Scientist: The target is a VOC domain-containing protein from Sphingomonadales.

Target sequence: MIKGVHHIAIGVPDIEKGLAFYRDVIGFDLDWRSDIPSDNVKAGAVVGLPGFEARMAMLKGANIRLELWQYSRPEPRDMCSDPSDLGYPHMALAVENIEAEHSRLSAAGMTFVGPPVDIGSQKAIYGRDPFGNIIELLEEA

Starting binder: MKPRKLLDIVTVKAKDEEEALRLGREEAKEEKEYREVLEAGRRYPAAIQKNKEGNYVVVFLEE

Predicted starting complex, target first:
Amino acid sequence: MIKGVHHIAIGVPDIEKGLAFYRDVIGFDLDWRSDIPSDNVKAGAVVGLPGFEARMAMLKGANIRLELWQYSRPEPRDMCSDPSDLGYPHMALAVENIEAEHSRLSAAGMTFVGPPVDIGSQKAIYGRDPFGNIIELLEEA
Amino acid sequence: MKPRKLLDIVTVKAKDEEEALRLGREEAKEEKEYREVLEAGRRYPAAIQKNKEGNYVVVFLEE
Repeated sequence: MIKGVHHIAIGVPDIEKGLAFYRDVIGFDLDWRSDIPSDNVKAGAVVGLPGFEARMAMLKGANIRLELWQYSRPEPRDMCSDPSDLGYPHMALAVENIEAEHSRLSAAGMTFVGPPVDIGSQKAIYGRDPFGNIIELLEEA
Repeated sequence: MKPRKLLDIVTVKAKDEEEALRLGREEAKEEKEYREVLEAGRRYPAAIQKNKEGNYVVVFLEE
């Protein structure tokens, strides 16, 4: 029986820079972290990448966990996607005071497609974290 | 608005923003992209924020 969504994972080029953004700017709490060596056979079997090397962090938010991954083996591809691409196009962050958060996050290295847009029941806007991942800000009425 | 390139982001333990900026600049000197902007004379404004533990996040962006 599926019990729900446990977490979403995001690839980052550097785990410490990922934490500086997602823990210290966004405000998720660090739950635990691990450096995974290439000889961890069980980790390789779980992921389906025998011999992989990576650093990861599990972060905890109000209603979901976020996993950060920095792979060193295999070498990650930079998947600069568009919102229209197949896969997992974005993650949305629920915020209060979206105009203030838009300004604050812009200063911290997010690039937004524009100012927040009022669409009636909510305000929203897409942007990218400093690593290129698509992040939406959402403020419900 | 023009896209800005992240040159560096680091969390530092500091007594105030002046110390945080100094520590952040010392760390950023290890980054190739930061050094390339310096050598080219391009702008790289810094932004500083506190996290919820009271540490400083220092962000360097290329304009």

All structures and binding outcomes here are predictions, with no measurements behind them.

Should the binder mutant I9M, V10F, T11S be considered a gain-of-binding variant?

Colleague: No, it is predicted to lose binding. Binder I9 originally rests against target K17, A20 and F21, T11 hydrogen-bonds to target D24, and V10 only grazes target A20. The mutant has no reliable pose, so its contacts are unknown. Losing the branched shapes of isoleucine and threonine may loosen this strand's fit. The starting sequence remains the working design.

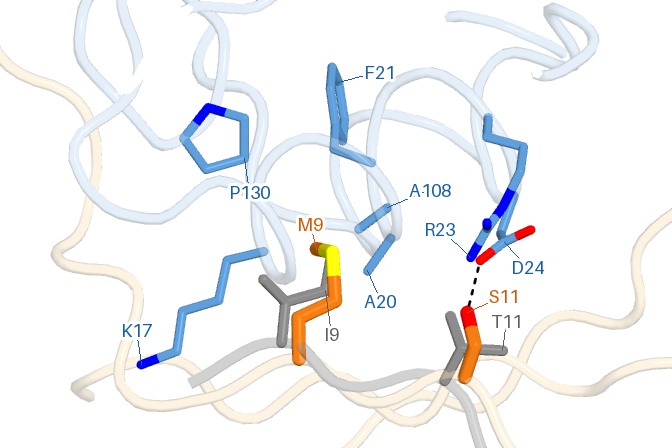
Binder I9M and T11S near target K17, A20, F21 and D24, with old side chains gray, new ones orange and target residues blue. In every panel, a dashed line is a polar contact in that particular model; only those that persist from model to model count as bonds in the text.

Scientist: What do D8E, E31V and N51M do to binding?

Colleague: They weaken predicted binding. Binder D8 and E31 both form salt bridges with target K17, and N51 hydrogen-bonds to target D24. The mutant cannot be placed confidently, but valine has no charge and methionine's side chain cannot donate that hydrogen bond.

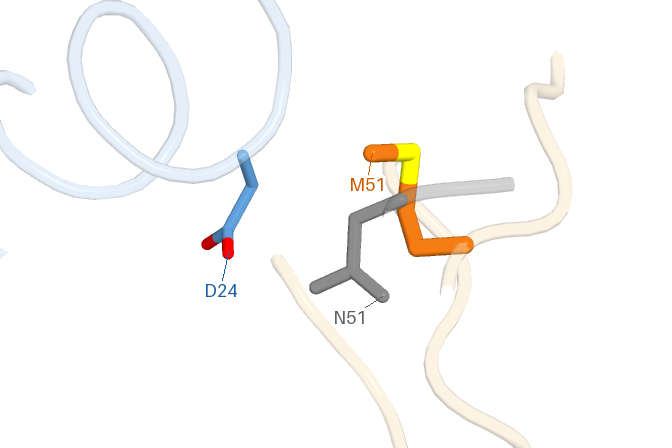
Binder N51M beside target D24, with the mutant laid onto the earlier design's pose.

Scientist: Do E31I and N51H cost us anything?

Colleague: Yes, modelled binding drops, and the pose is again uncertain. Isoleucine cannot pair with target K17, and histidine may not reproduce asparagine's geometry at target D24. Either could be responsible.

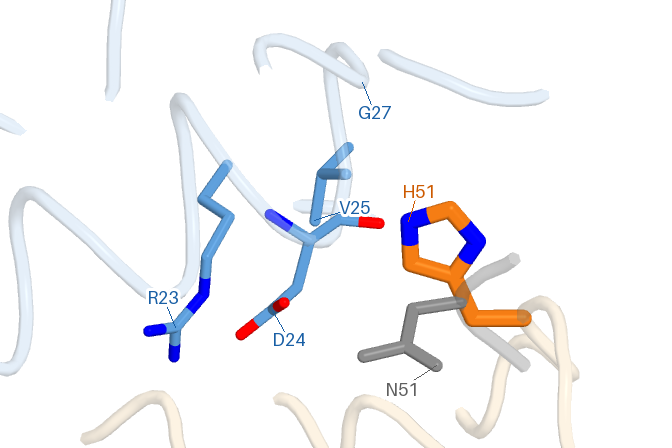
Binder N51H near target R23, D24, V25 and G27.

Scientist: Would L6A, D8G and I9Q be a step backward?

Colleague: Yes, predicted binding worsens, with no dependable pose. Alanine shortens the side chain lying against target P130, glycine removes a partner for target K17, and glutamine brings a polar group to the greasy patch at target A20 and F21.

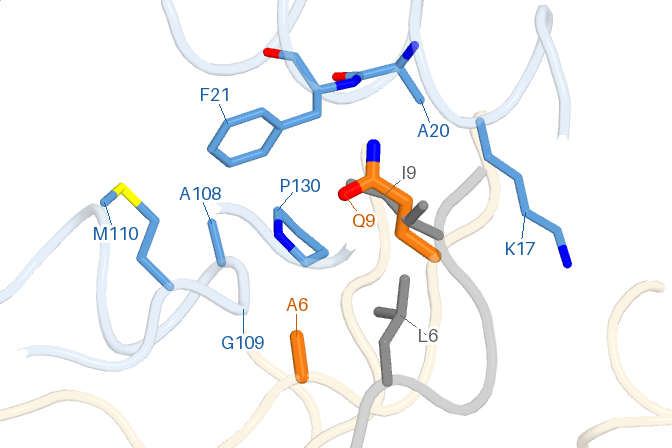
Binder I9Q and L6A near target A20, F21 and P130, with the mutant laid onto the earlier design's pose.

Scientist: Should D8N, K52E, V59I count as a gain-of-binding mutant?

Colleague: No, it is expected to lose binding. Binder K52 pairs with target D29 and hydrogen-bonds to the target's G27 backbone, so a glutamate there might be repelled. D8N gives up a charge facing target K17, and V59I adds bulk against target A108. Without a trustworthy pose, these remain possibilities.

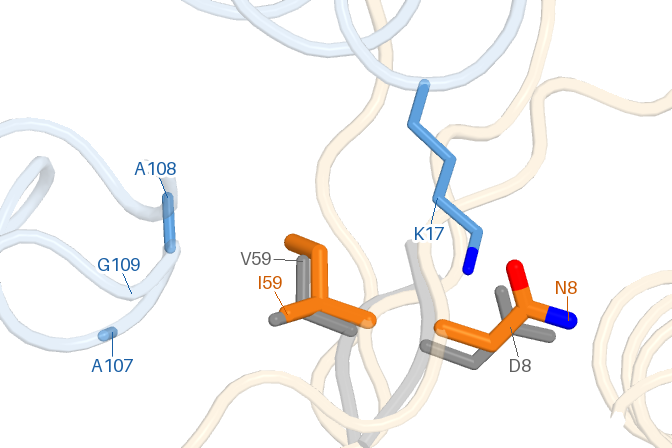
Binder V59I and D8N near target K17, A107 and A108.

Scientist: What happens to binding with I9V, K52R and E53R?

Colleague: It weakens in the prediction, and no clear pose emerges. Valine may underfill the patch at target A20 and F21, but arginine preserves the charge facing target D29, and binder E53 has no consistent contact to lose. The cause is unclear, and the working design is still the starting one.

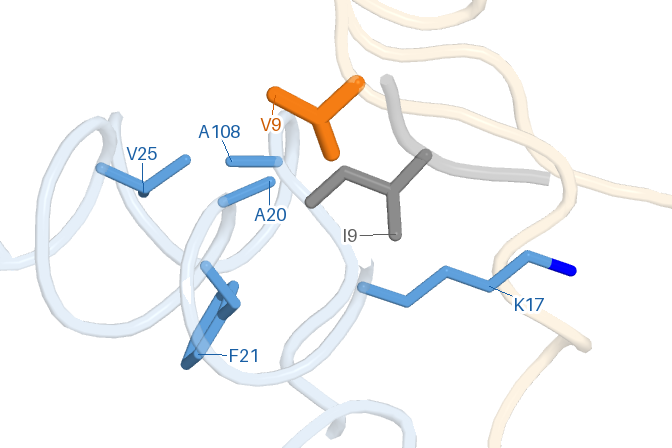
Binder I9V near target K17, A20 and F21.

Scientist: Is there any cost to K5N and Q49F?

Colleague: No, predicted binding improves. Binder Q49 hydrogen-bonds to target R104, whereas F49 trades that bonding for packing against target R104, A107 and A108. An aromatic ring plausibly suits the exposed helix surface around those small alanines. Binder N5 now brushes target G109 and T111.

The neighbouring loop changes too. Binder P3 gains a backbone hydrogen bond to target T111, while R4 releases the target's S106 backbone and engages its D78 and the backbone of F131. The credit cannot be split, and both mutations enter the working design.

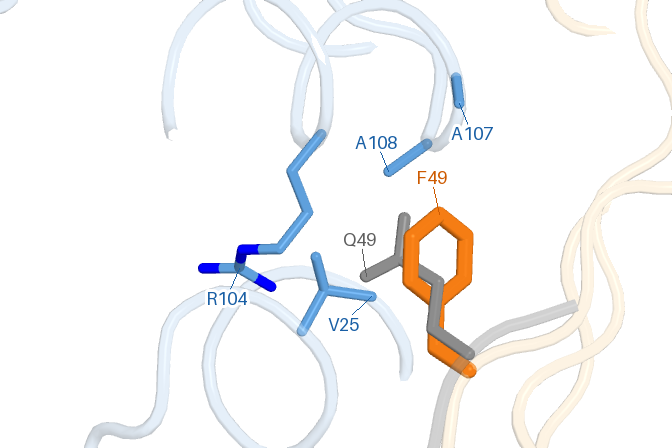
Binder Q49F near target V25, R104, A107 and A108.

Scientist: Would P3E and V10H set the binder back?

Colleague: No, they are a predicted step forward, and both are kept. Like the proline, binder E3 lies against target C80 and hydrogen-bonds through its backbone to target T111. H10 only skims target K17 and A20. Such similar contacts do not explain the gain.

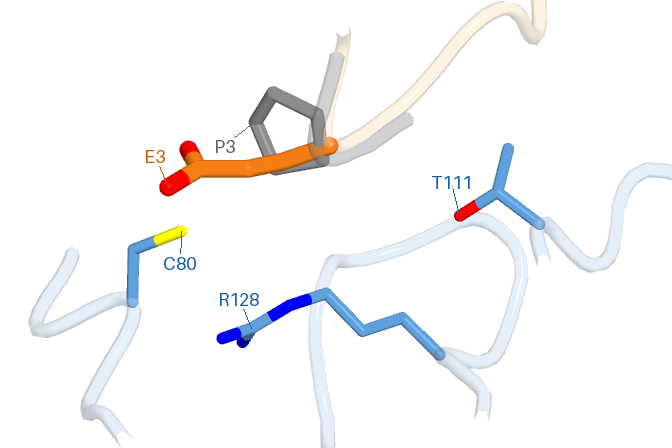
Binder P3E near target C80, T111 and R128.

Scientist: Is E27L, P45E, L61K a gain-of-binding mutant?

Colleague: Yes, it gains modelled binding. Binder L61 sits against target A107 and G109. Lysine retains the A107 contact and adds a hydrogen bond to the target's S106 backbone, perhaps because it combines a greasy stem with a donor at its tip. Binder R4 also settles against target C80, and N5 against target T111. Positions 27 and 45 have no lasting target contact before or after. All three mutations carry forward.

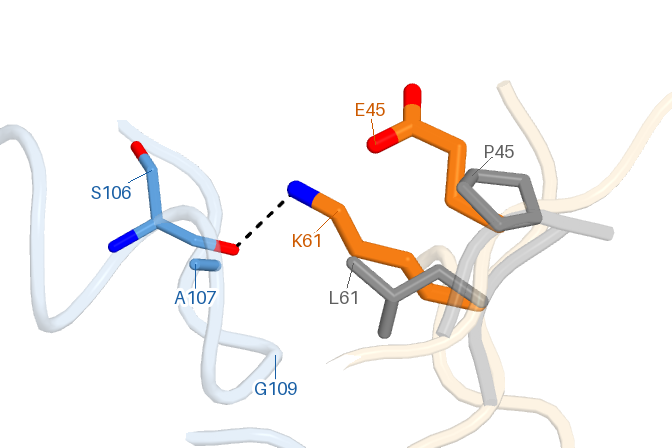
Binder L61K and P45E, with target S106, A107 and G109.

Scientist: How do E3R, R25E and V57A affect binding?

Colleague: They strengthen it, by prediction. Binder R3 keeps the glutamate's contacts with target C80, T111 and R128, adding a salt bridge to target D82 and a hydrogen bond to the C80 backbone. Those may outweigh the like charge of target R128 nearby.

V57A lightens the contact with target D24 and V25, and binder F49 now reaches V25, possibly using the freed space. Binder R4 loses contact with target P130, and binder position 25 stays off the interface. All three join the working design.

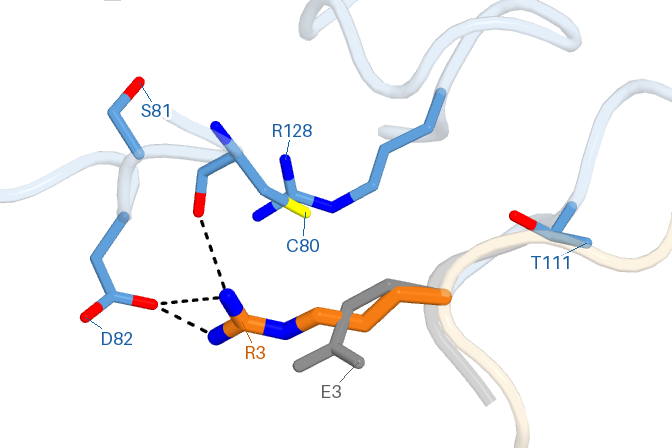
Binder E3R near target C80, D82, T111 and R128.

Scientist: Do we pay anything for R4E and K52R?

Colleague: Yes, predicted binding falls sharply. Binder E4 still touches target F131 and G132, even hydrogen-bonding to the G132 backbone, but the salt bridge to target D78 and the packing on C80 are gone. Binder R3 also loses its bridge to target D82. Since R52 keeps lysine's bonds to target G27 and D29, the likelier cause is putting an acid beside an acidic target loop. Neither mutation is kept.

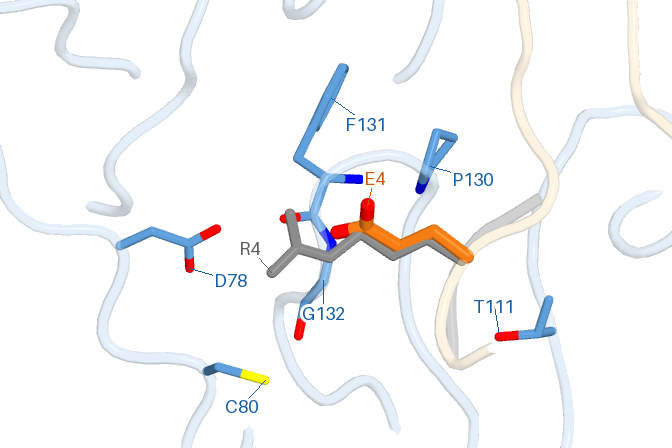
Binder R4E near target D78, C80, F131 and G132.

Scientist: Would M1V, E31Y and K61Y be a step backward?

Colleague: Yes, a large one in the prediction, with no credible pose. Binder M1 only grazes target F112, but Y31 cannot form the salt bridge to target K17, and a rigid Y61 may miss the target's S106 backbone.

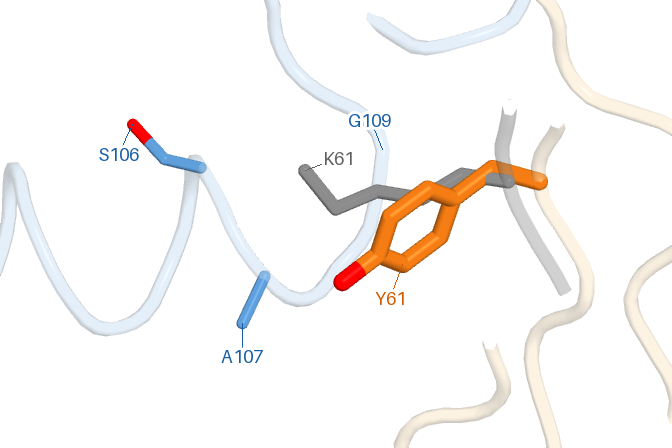
Binder K61Y near target S106, A107 and G109.

Scientist: Should I9W with F49M be considered a gain of binding?

Colleague: No, the computed loss is large and the placement unreliable. Tryptophan may be too big for isoleucine's spot against target K17, A20 and F21. Methionine gives up the flat ring spanning target V25, R104, A107 and A108.

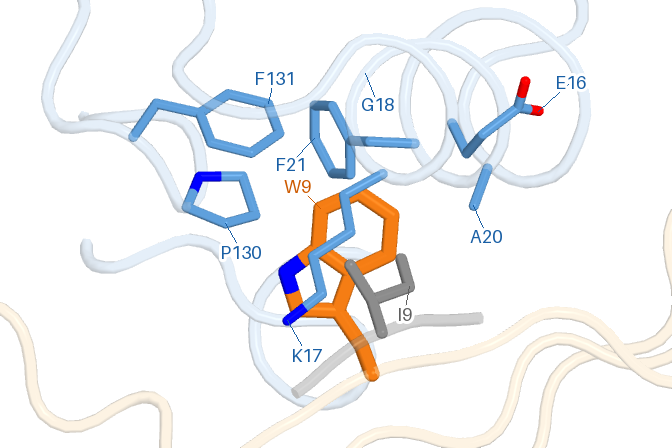
Binder I9W near target K17, A20 and F21.

Scientist: What do D8Y, I9L and T11H do?

Colleague: They greatly weaken predicted binding, leaving the pose unresolved. Tyrosine removes a charge facing target K17, and histidine replaces the small hydroxyl bonded to target D24. Leucine preserves isoleucine's size but branches differently, which could matter against target A20 and F21.

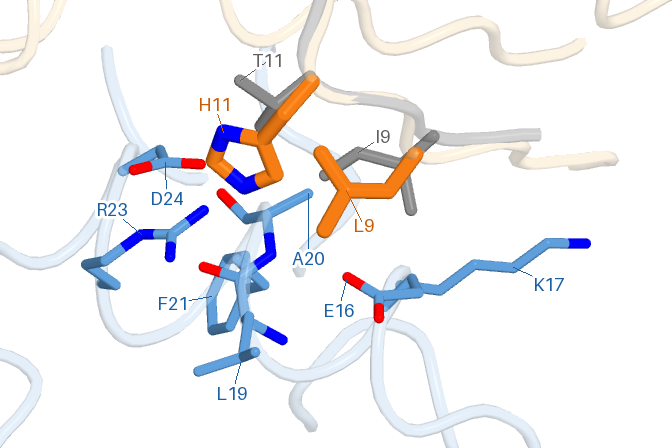
Binder I9L and T11H near target K17, A20, F21 and D24, with the mutant laid onto the earlier design's pose.

Scientist: Do N5K, H10V and K61P cost us binding?

Colleague: Yes, a great deal is predicted to be lost, and no firm pose appears. Proline cannot donate the hydrogen bond to target S106 and may distort the binder's strand. N5K replaces the residue resting on target T111, while H10V restores the original valine at a marginal contact.

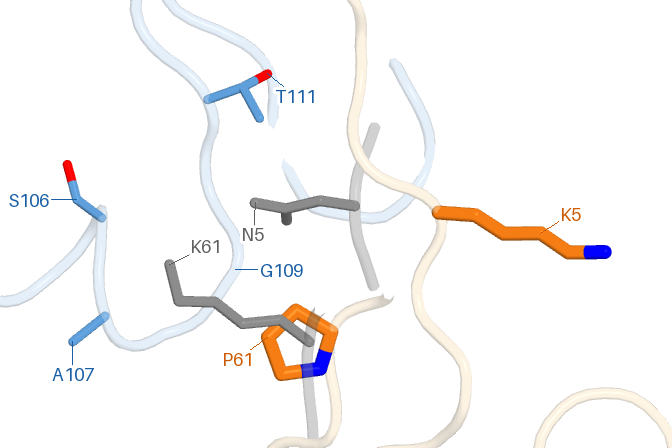
Binder K61P and N5K near target S106, A107, G109 and T111.

Scientist: Would E31Q, N51R and A57L move us backward?

Colleague: Yes, modelled binding is far worse, with no convincing pose. Glutamine neutralizes a partner of target K17. Arginine could attract target D24 but is much longer than the asparagine bonded there, and leucine may crowd target D24 and V25. The working design stands.

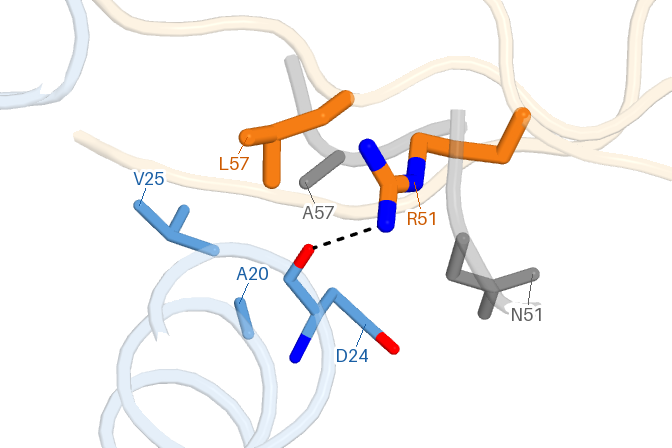
Binder A57L and N51R near target A20, D24 and V25.

Scientist: Which design comes out best?

Colleague: The one carrying P3R, K5N, V10H, R25E, E27L, P45E, Q49F, V57A and L61K. It is predicted to bind far better than the start, with a confidently modelled interface.

Its sequence is: MKRRNLLDIHTVKAKDEEEALRLGEELAKEEKEYREVLEAGRRYEAAIFKNKEGNYAVVFKEE

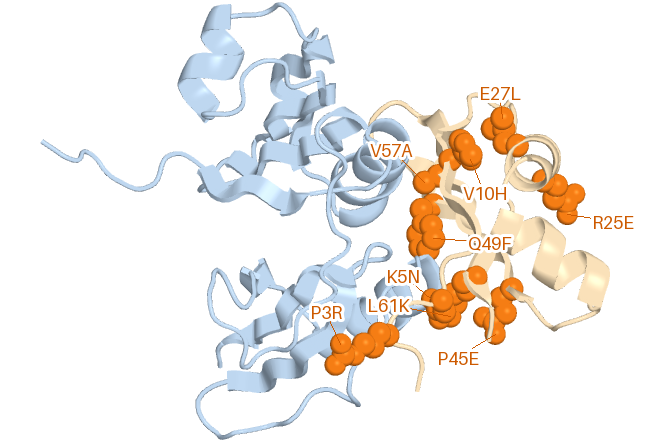
The whole final complex, with the target pale blue, the binder pale orange and side chains that differ from the start as orange spheres.

Scientist: What does this target want from a binder?

Colleague: The predictions favor a nonpolar centre with matched polar contacts around it. In the centre, binder I9 covers target A20 and F21, and an aromatic F49 joins A47 and V59 against the target helix bearing A107 and A108. Position 57 does well when small, and L6 covers target P130.

Around that, they favor arginines at binder positions 3 and 4 for target D82 and D78, and acids at 8 and 31 for target K17. Compact hydrogen-bond donors at 11 and 51 suit target D24, and lysines at 52 and 61 suit target D29 and the S106 backbone.

They argue against an acid at binder position 4, removing the acids at 8 or 31, reshaping I9, or enlarging 11, 51 or 57. Because every mutant combines several changes, these preferences are inferences, and no single mutation's effect is isolated.